Minibinder mutations against a Gilvibacter 4'-phosphopantetheinyl transferase domain-containing protein

The target was a 4'-phosphopantetheinyl transferase domain-containing protein from an unclassified Gilvibacter.

Target sequence, possibly one domain of the protein: MIGNDVVDLTISEFKSEQRFWRYANKMCSASEQAQFGVFEARDISIWRFWSLKEAAFKAAVRLGYAEDFSPSRTQVVLLDNTQSKISLGDLEFLGISELSGDCLYAEVRHCSAALKKVSRRSADNPRAIEYKGCLPYVSMGRDTLYPASLSHHGKYYRLIYWSA

Starting binder: MDEKFLIRFFNPKFIMDKYDELLDLNGDKDEISYEEFLDYLESKFPGVKFFKKILKKIEKVFRIFFPDF

A model of the two together, with the target as the first chain:
């Protein structure tokens, strides 16, 4: 199962230390805050944690996770500037995150998830999206639905789906 | 546009971006009530106060940052 999240850093600046720490203290544990600034600037680190937590939640919902999004119940450990491990309850994920210009993009996969190919799509190549409940699917025809994750922030839109 | 389609845009980042916009508009105000925030969102997205699932999501995100409201 997959989840993604994108952050447009051009609209994500903190206008004061008070605003930064309000978000940091609600989104990140003390151990996560200790990783701020280690691999990148502090203000980028917080968005990397945020994006990984949102991506993990999206993947968890597809696995039957019934609780609401909870940053405090989600633990992220950055292994380097691209790889991470995420835990949410009993679920564990492997995360990949990438900064390209002002676009921070995170994608997570369940540790037991298949090594199936995941196709990324931009806003310039739309796919038919169907929802079953709150869960998106790429439609390749009425009888073929691929689990999908889509994310939008600022000027960025990222769609991935689990193609078999 | 129905509620299921619109709710995809009301993720935690988007909701808190709108809260920060309202903080900016109010200058040196340190706290904004939940009602003030909903009024602002209604001004930006007419009808939002009638979309039960969106309201629930907004409230849940708001509780992350302001658990005592």
């Amino acid at each position: 199962m997959i989840g993604n999240d994108v952050v447009d850093l051009t609209i994500s600046e903190f206008k004061s230390e008070q605003r930064f720490w309000r978000y940091a203290n609600k989104m990140c544990s003390a151990s996560e805050q200790a990783q701020f600034g280690v691999f990148e600037a502090r203000d980028i680190s917080i968005w990397r944690f945020w994006s990984l937590k949102e991506a993990a939640f999206k993947a968890a919902v597809r696995l039957g996770y019934a609780e609401d999004f909870s940053p405090s119940r989600t633990q992220v450990v950055l292994l380097d500037n691209t790889q991470s491990k995420i835990s949410l309850g009993d679920l564990e994920f492997l995360g990949i995150s990438e900064l390209s210009g002002d676009c921070l993009y995170a994608e997570v996969r369940h540790c037991s998830a298949a090594l199936k190919k995941v196709s990324r799509r931009s806003a310039d190549n739309p796919r038919a999206i169907e929802y079953k409940g709150c869960l998106p699917y790429v439609s390749m025809g009425r009888d073929t639905l691929y689990p999908a994750s889509l994310s939008h922030h600022g000027k960025y839109y990222r769609l991935i789906y689990w193609s078999a | 546009m129905d509620e299921k389609f619109l709710i995809r845009f009301f993720n935690p980042k988007f909701i808190m971006d709108k809260y920060d916009e309202l903080l900016d508009l109010n200058g040196d105000k340190d706290e904004i009530s939940y009602e003030e925030f909903l009024d602002y969102l209604e001004s930006k997205f007419p009808g939002v106060k009638f979309f039960k699932k969106i309201l629930k999501k907004i409230e849940k995100v708001f509780r992350i940052f302001f658990p005592d409201f």

All structures and changes in binding described here came from computation, not from measurement.

1. The first variant changed R to M at position 8 and K to Q at position 13 of the binder. R8 had rested against the target's Y131, while K13 formed salt bridges with target D5 and E54 and lay against V7, W47, W50 and H153. The modelled interaction got much weaker, and no reliable bound structure emerged. Glutamine cannot form those salt bridges, a plausible cause, though the mutation at position 8 may have contributed.

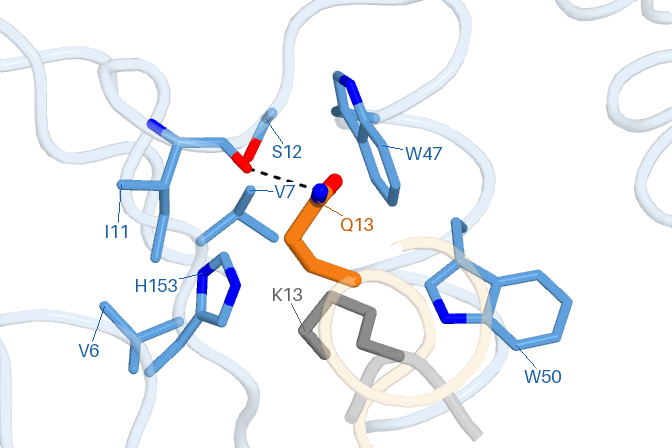
K to Q at position 13 near target V7, W47, W50 and H153, with the old side chain gray, the new one orange and target residues blue. Here and below, any dashes link polar atoms that lie close in one sampled model; the text follows the consensus of the predictions, so the two can differ.

2. Next came D to K at position 20. In the binder's second helix, D20 had paired with target R22 and both touched and hydrogen-bonded to Y23. This weakened the modelled interaction greatly and left the binder's placement uncertain. The lysine probably replaced an attraction with repulsion, since the target has K15, R19 and R22 in this area.

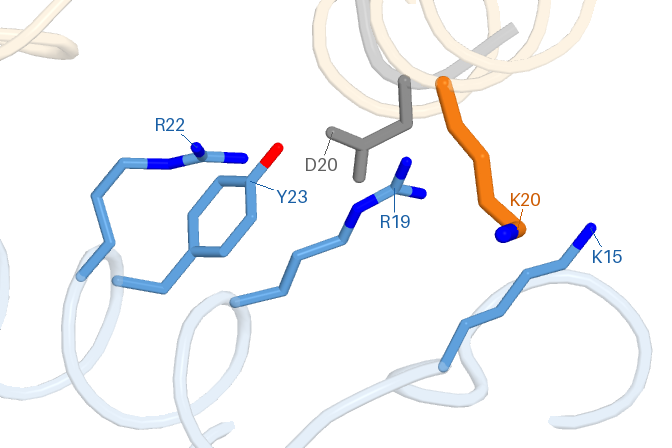
D to K at position 20, overlaid on the parent's pose beside target K15, R19, R22 and Y23.

3. This variant combined K to F at position 13, L to M at position 23 and I to R at position 64. K13 had reached the target's acidic D5 and E54, L23 had leaned on target R19, and I64 on target P71. The result was a much weaker modelled interaction, with no dependable pose. Phenylalanine is bulky and uncharged, so it may fit poorly in the lysine's place, but the three effects could not be separated.

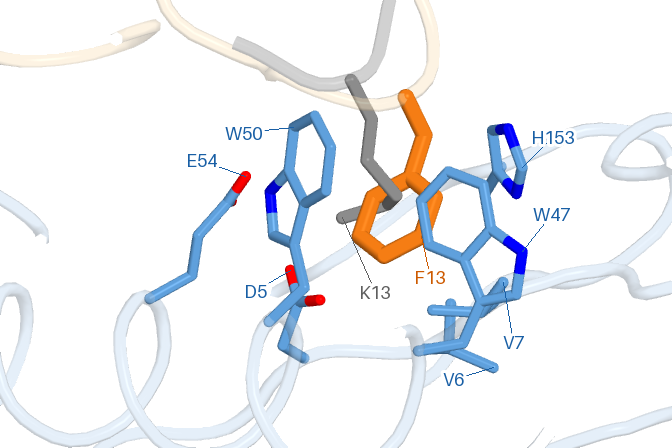
K to F at position 13, overlaid on the parent's pose among target D5, W47, W50, E54 and H153.

4. The mutations here were F to Y at position 9 and F to N at position 65. F9 had touched target H152, and F65, in the fourth helix, had nestled against target Y23, K26, M27 and W50. The modelled interaction got weaker, and the binder could not be placed with confidence. A small polar asparagine seems ill suited to that largely hydrophobic patch, although the tyrosine's role stayed unknown.

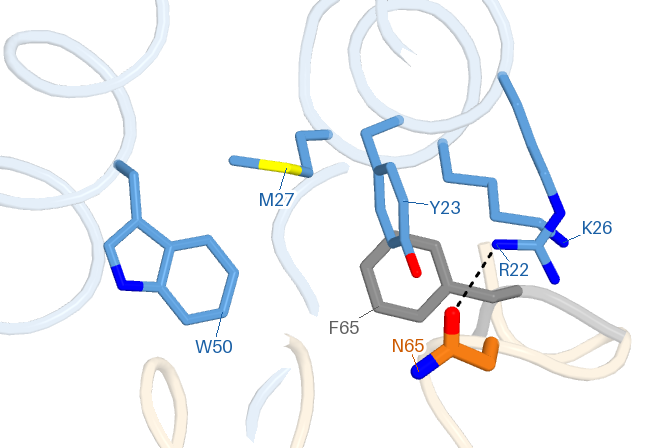
F to N at position 65, with target Y23, K26, M27 and W50.

5. D to Y at position 30 was tried with F to Q at position 65 and F to W at position 66. D30 had only grazed target Q18, F65 had covered the patch around target M27 and W50, and F66 had lain on target R22. A far weaker modelled interaction followed, without a trustworthy complex. Losing the ring at position 65 was one possible reason, and the larger side chains at 30 and 66 were another.

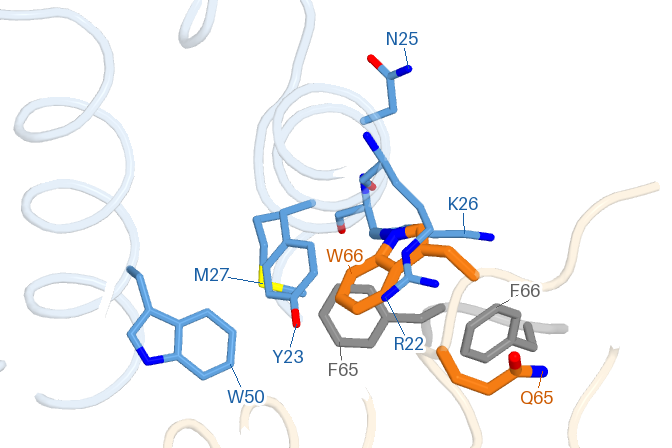
F to Q at position 65 and F to W at position 66, near target R22, Y23, K26, M27 and W50.

6. Another variant carried N to Q at position 11, K to E at position 13 and F to L at position 65. N11 had brushed target E54 and H152, K13 had paired with target D5 and E54, and F65 had sat on the hydrophobic patch. Together they made the modelled interaction much weaker, and no clear binding arrangement remained. Glutamate would be expected to repel the lysine's former acidic partners, so this variant said little about whether leucine could serve at 65.

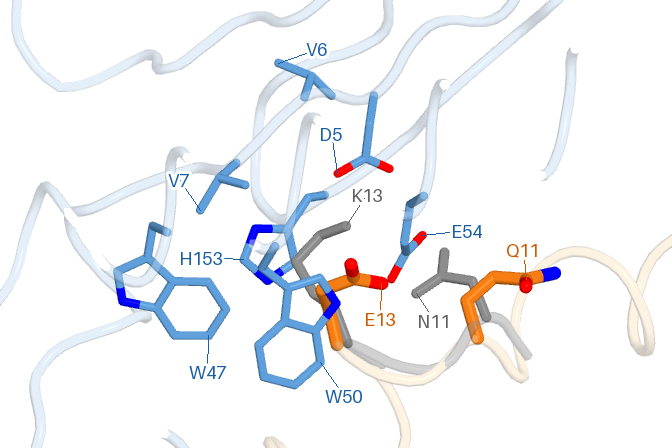
K to E at position 13 and N to Q at position 11, overlaid on the parent's pose near target D5, W50, E54 and H153.

7. L to F at position 23 was paired with F to A at position 65. The leucine had contacted target R19, and the phenylalanine target Y23, K26, M27 and W50. The modelled interaction weakened sharply, with no well-defined pose. Alanine removes the whole aromatic ring and probably left the patch uncovered, though this pair alone could not establish that.

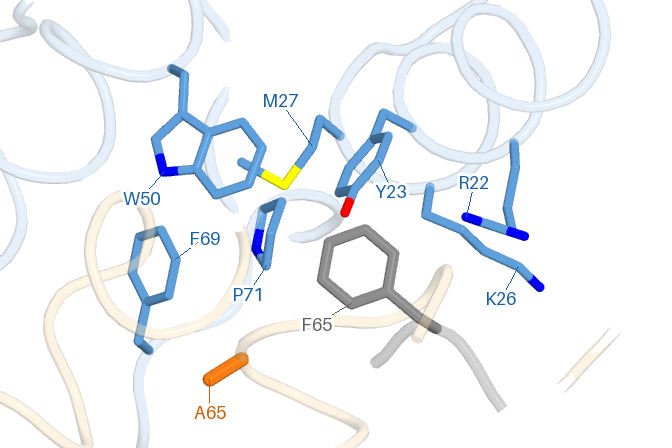
F to A at position 65, overlaid on the parent's pose near target Y23, K26, M27 and W50.

8. F to A at position 65 was then made alone, taking away the ring that had lain against target Y23, K26, M27 and W50. The modelled interaction was far weaker, and the binder found no convincing position. This mutation was therefore enough to cause a large loss. F65 appeared to be a hydrophobic anchor, which fitted the results with asparagine, glutamine and leucine too.

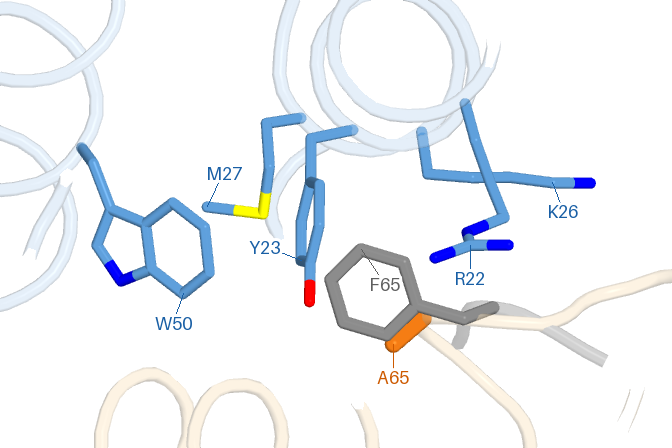
F to A at position 65, overlaid on the parent's pose beside target R22, Y23, K26, M27 and W50.

9. The next pair was F to E at position 5 and I to V at position 64. F5, in the first helix, had no lasting contact with the target, and I64 had touched target P71. The modelled interaction got much stronger, and this variant became the parent sequence. V64 still touched P71, and E5 made no persistent contact. Elsewhere, the binder's K13 gained hydrogen bonds to the target's V6 backbone and to E54, and its R8 moved from target Y131 to L150. Removing a possibly exposed phenylalanine or trimming position 64 may have helped the binder settle, but neither was tested alone.

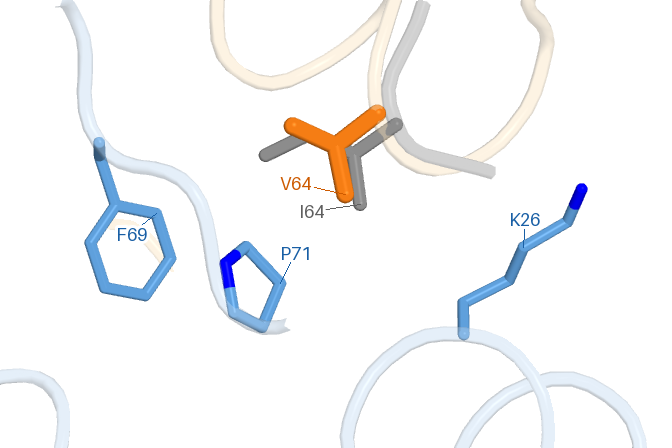
I to V at position 64, with target K26, F69 and P71.

10. K to R at position 60 altered a fourth-helix residue that had lain against target D68 and formed a salt bridge with it. Although the charge was conserved, the modelled interaction got much weaker. Arginine kept both contacts with D68. The binder's P12 and M16 newly touched target W50 and its F65 gained a backbone hydrogen bond to target K26, while its K13 lost the backbone hydrogen bond to target E54. These shifts did not readily explain so large a loss.

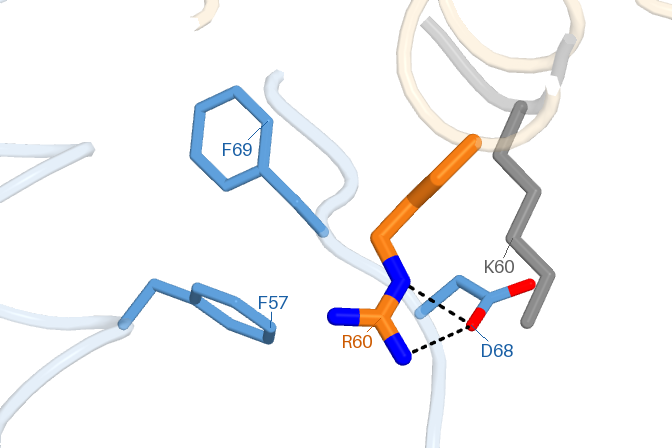
K to R at position 60, with target F57, D68 and F69.

11. D to E at position 20 lengthened the acid that had touched target R19 and Y23, with a salt bridge to R22 and a hydrogen bond to Y23. The modelled interaction strengthened, and the mutation joined the parent sequence. E20 kept the Y23 contacts and formed salt bridges with both R19 and R22, presumably helped by its extra reach. The binder's D30 backbone and F66 also picked up contacts with target R22, while its D28 lost a salt bridge to R19.

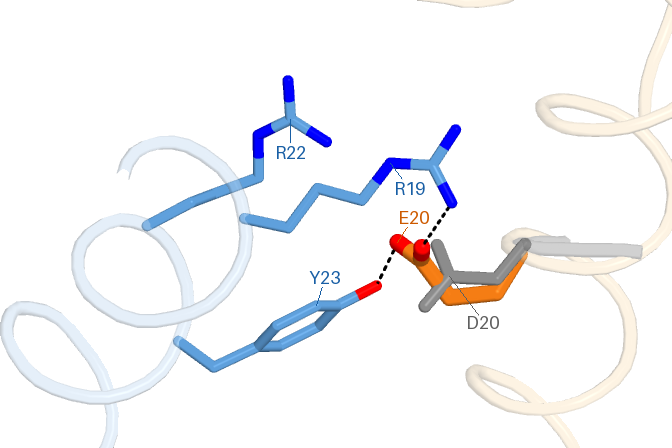
D to E at position 20, with target R19, R22 and Y23.

12. P to S at position 12 replaced a proline at the start of the second helix that had rested on target E54 and F69. This gave a much weaker modelled interaction. The serine still touched F69 and made hydrogen bonds to target W50 and E54, but the binder's K13 lost its salt bridge and backbone hydrogen bond to E54. In this background, the new bonds apparently did not make up for those losses or for the proline's rigidity.

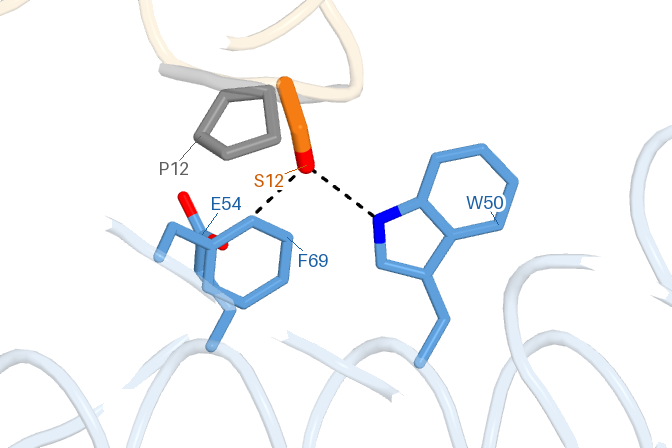
P to S at position 12, with target W50, E54 and F69.

13. P to S at position 12 was tried again, with E to D at position 20 and K to R at position 53. P12 had contacted target E54 and F69, E20 had bridged target R19 and R22, and K53 had made no regular contact. The modelled interaction came out weaker. S12 again bonded to target W50 and E54 as the binder's K13 lost its bonds to E54. D20 kept the R22 salt bridge but not the one to R19, and R53 only skimmed target Y131, G133 and C134. The lost charge pairs may have accounted for the decline.

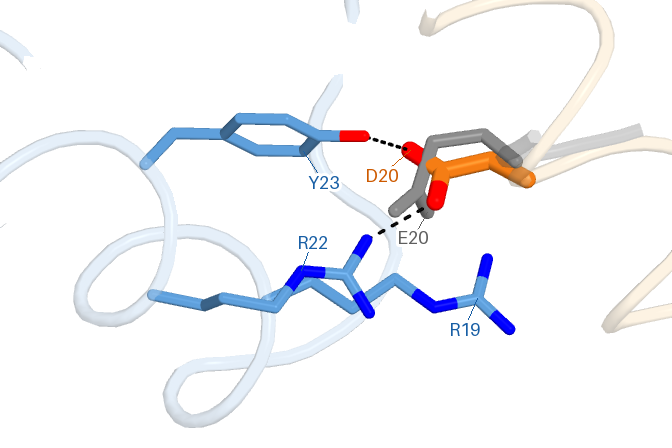
E to D at position 20, with target R19, R22 and Y23.

14. E to D at position 20 and K to R at position 53 were then made with P12 left in place. E20 had paired with both target arginines, and K53 had stayed clear of the target. The modelled interaction weakened greatly. R53 gained a hydrogen bond to the target's G133 backbone, but D20 again lacked the R19 salt bridge. The binder's K13 lost its bond to the target's V6 backbone, and its D30 and F66 lost contacts with target R22, which suggested a broader loosening. Variant 13 had fared less badly, so serine at 12 did not seem harmful in every setting.

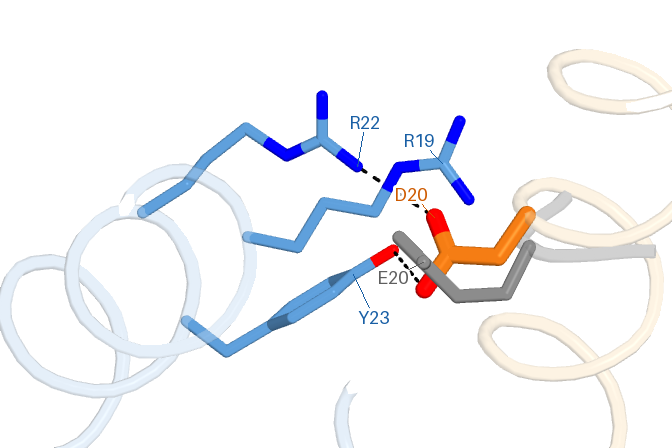
E to D at position 20, beside target R19, R22 and Y23.

15. This variant brought together R to N at position 8, P to S at position 12 and F to I at position 14. In the parent sequence, R8 lay against target Y131, P12 touched target E54 and F69, and F14 had no consistent partner. The modelled interaction got stronger, and all three mutations were carried forward. N8 kept Y131 and hydrogen-bonded to the target's C134 backbone, I14 reached target H153, and the binder's N11 engaged target D5 and E54. S12 bonded to target W50 and E54, with the binder's K13 again losing its E54 bonds. Since serine alone had done poorly, the gain probably depended on one or both accompanying mutations.

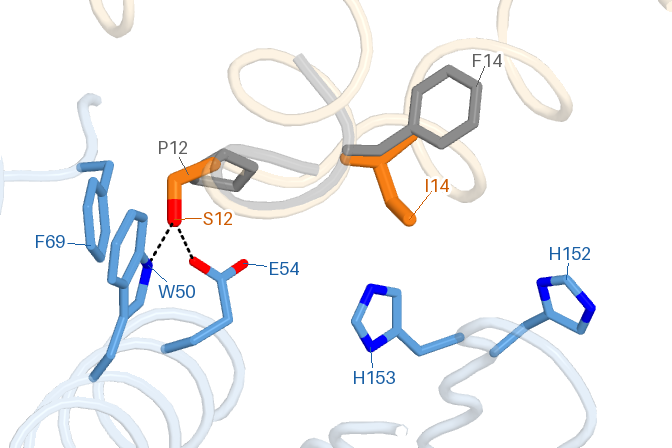
P to S at position 12 and F to I at position 14, with target W50, E54, F69, H152 and H153.

16. M to K at position 16 changed a second-helix residue that had rested on target Y23. The modelled interaction became far weaker. The lysine touched more of the target, lying against F14, Y23 and W50, but it had no acidic partner there. Tucking a charge among aromatic rings likely cost more in lost hydration than the added contact returned.

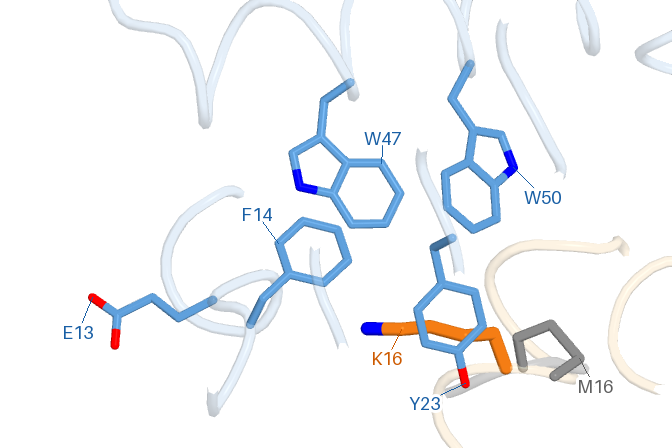
M to K at position 16, with target F14, Y23 and W50.

17. E to D at position 20 was made on its own. In the current parent sequence, E20 touched target R19 and Y23, with a salt bridge to R19 and a hydrogen bond to Y23. The modelled interaction was essentially unchanged, and the parent sequence was kept. D20 held on to Y23 and traded the R19 salt bridge for one with R22. Glutamate's earlier advantage may have come from reaching both arginines, which it no longer did in this background.

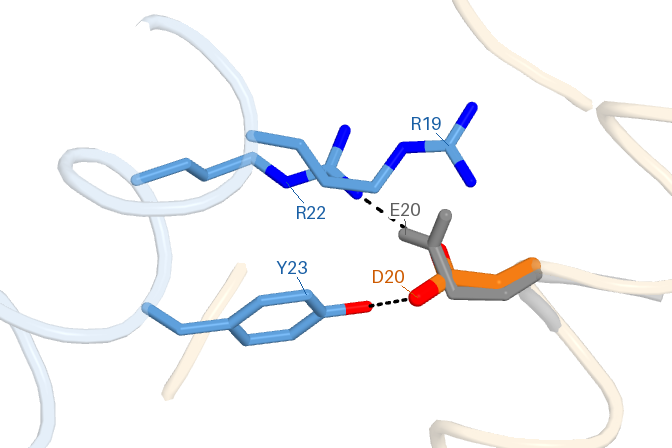
E to D at position 20, near target R19, R22 and Y23.

The best design was variant 15, with a much stronger modelled interaction than the starting binder and a confidently predicted interface. It carried E5, N8, S12, I14, E20 and V64.

Final binder: MDEKELINFFNSKIIMDKYEELLDLNGDKDEISYEEFLDYLESKFPGVKFFKKILKKIEKVFRVFFPDF

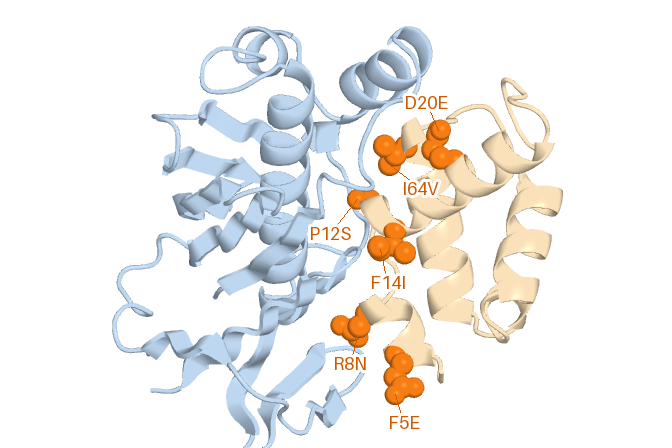
The whole final complex, with the target pale blue, the binder pale orange and side chains that differ from the start as orange spheres.

For this target, the predictions favored an interface carried by the binder's second and fourth helices. Position 65 called for phenylalanine against target Y23, K26, M27 and W50, and position 16 for an uncharged, hydrophobic methionine on target Y23. Position 20 needed an acid facing target R19 and R22, with glutamate matching or beating aspartate, and the binder's D24 added salt bridges to target K15 and R19. Lysine was preferred to arginine at position 60, opposite target D68. Lysine also looked important at position 13, where it paired with target D5, although every replacement there came with other mutations.

Around that core, the predictions favored E5 with V64, and N8 with S12 and I14, as sets whose members had not shown a benefit alone. They argued against lysine at 16 or 20, alanine at 65, and serine at 12 as a lone change, and less firmly against polar residues at 65 or removing the positive charge at 13. Extra contacts were a poor guide in themselves, since several variants gained them and still had a weaker modelled interaction.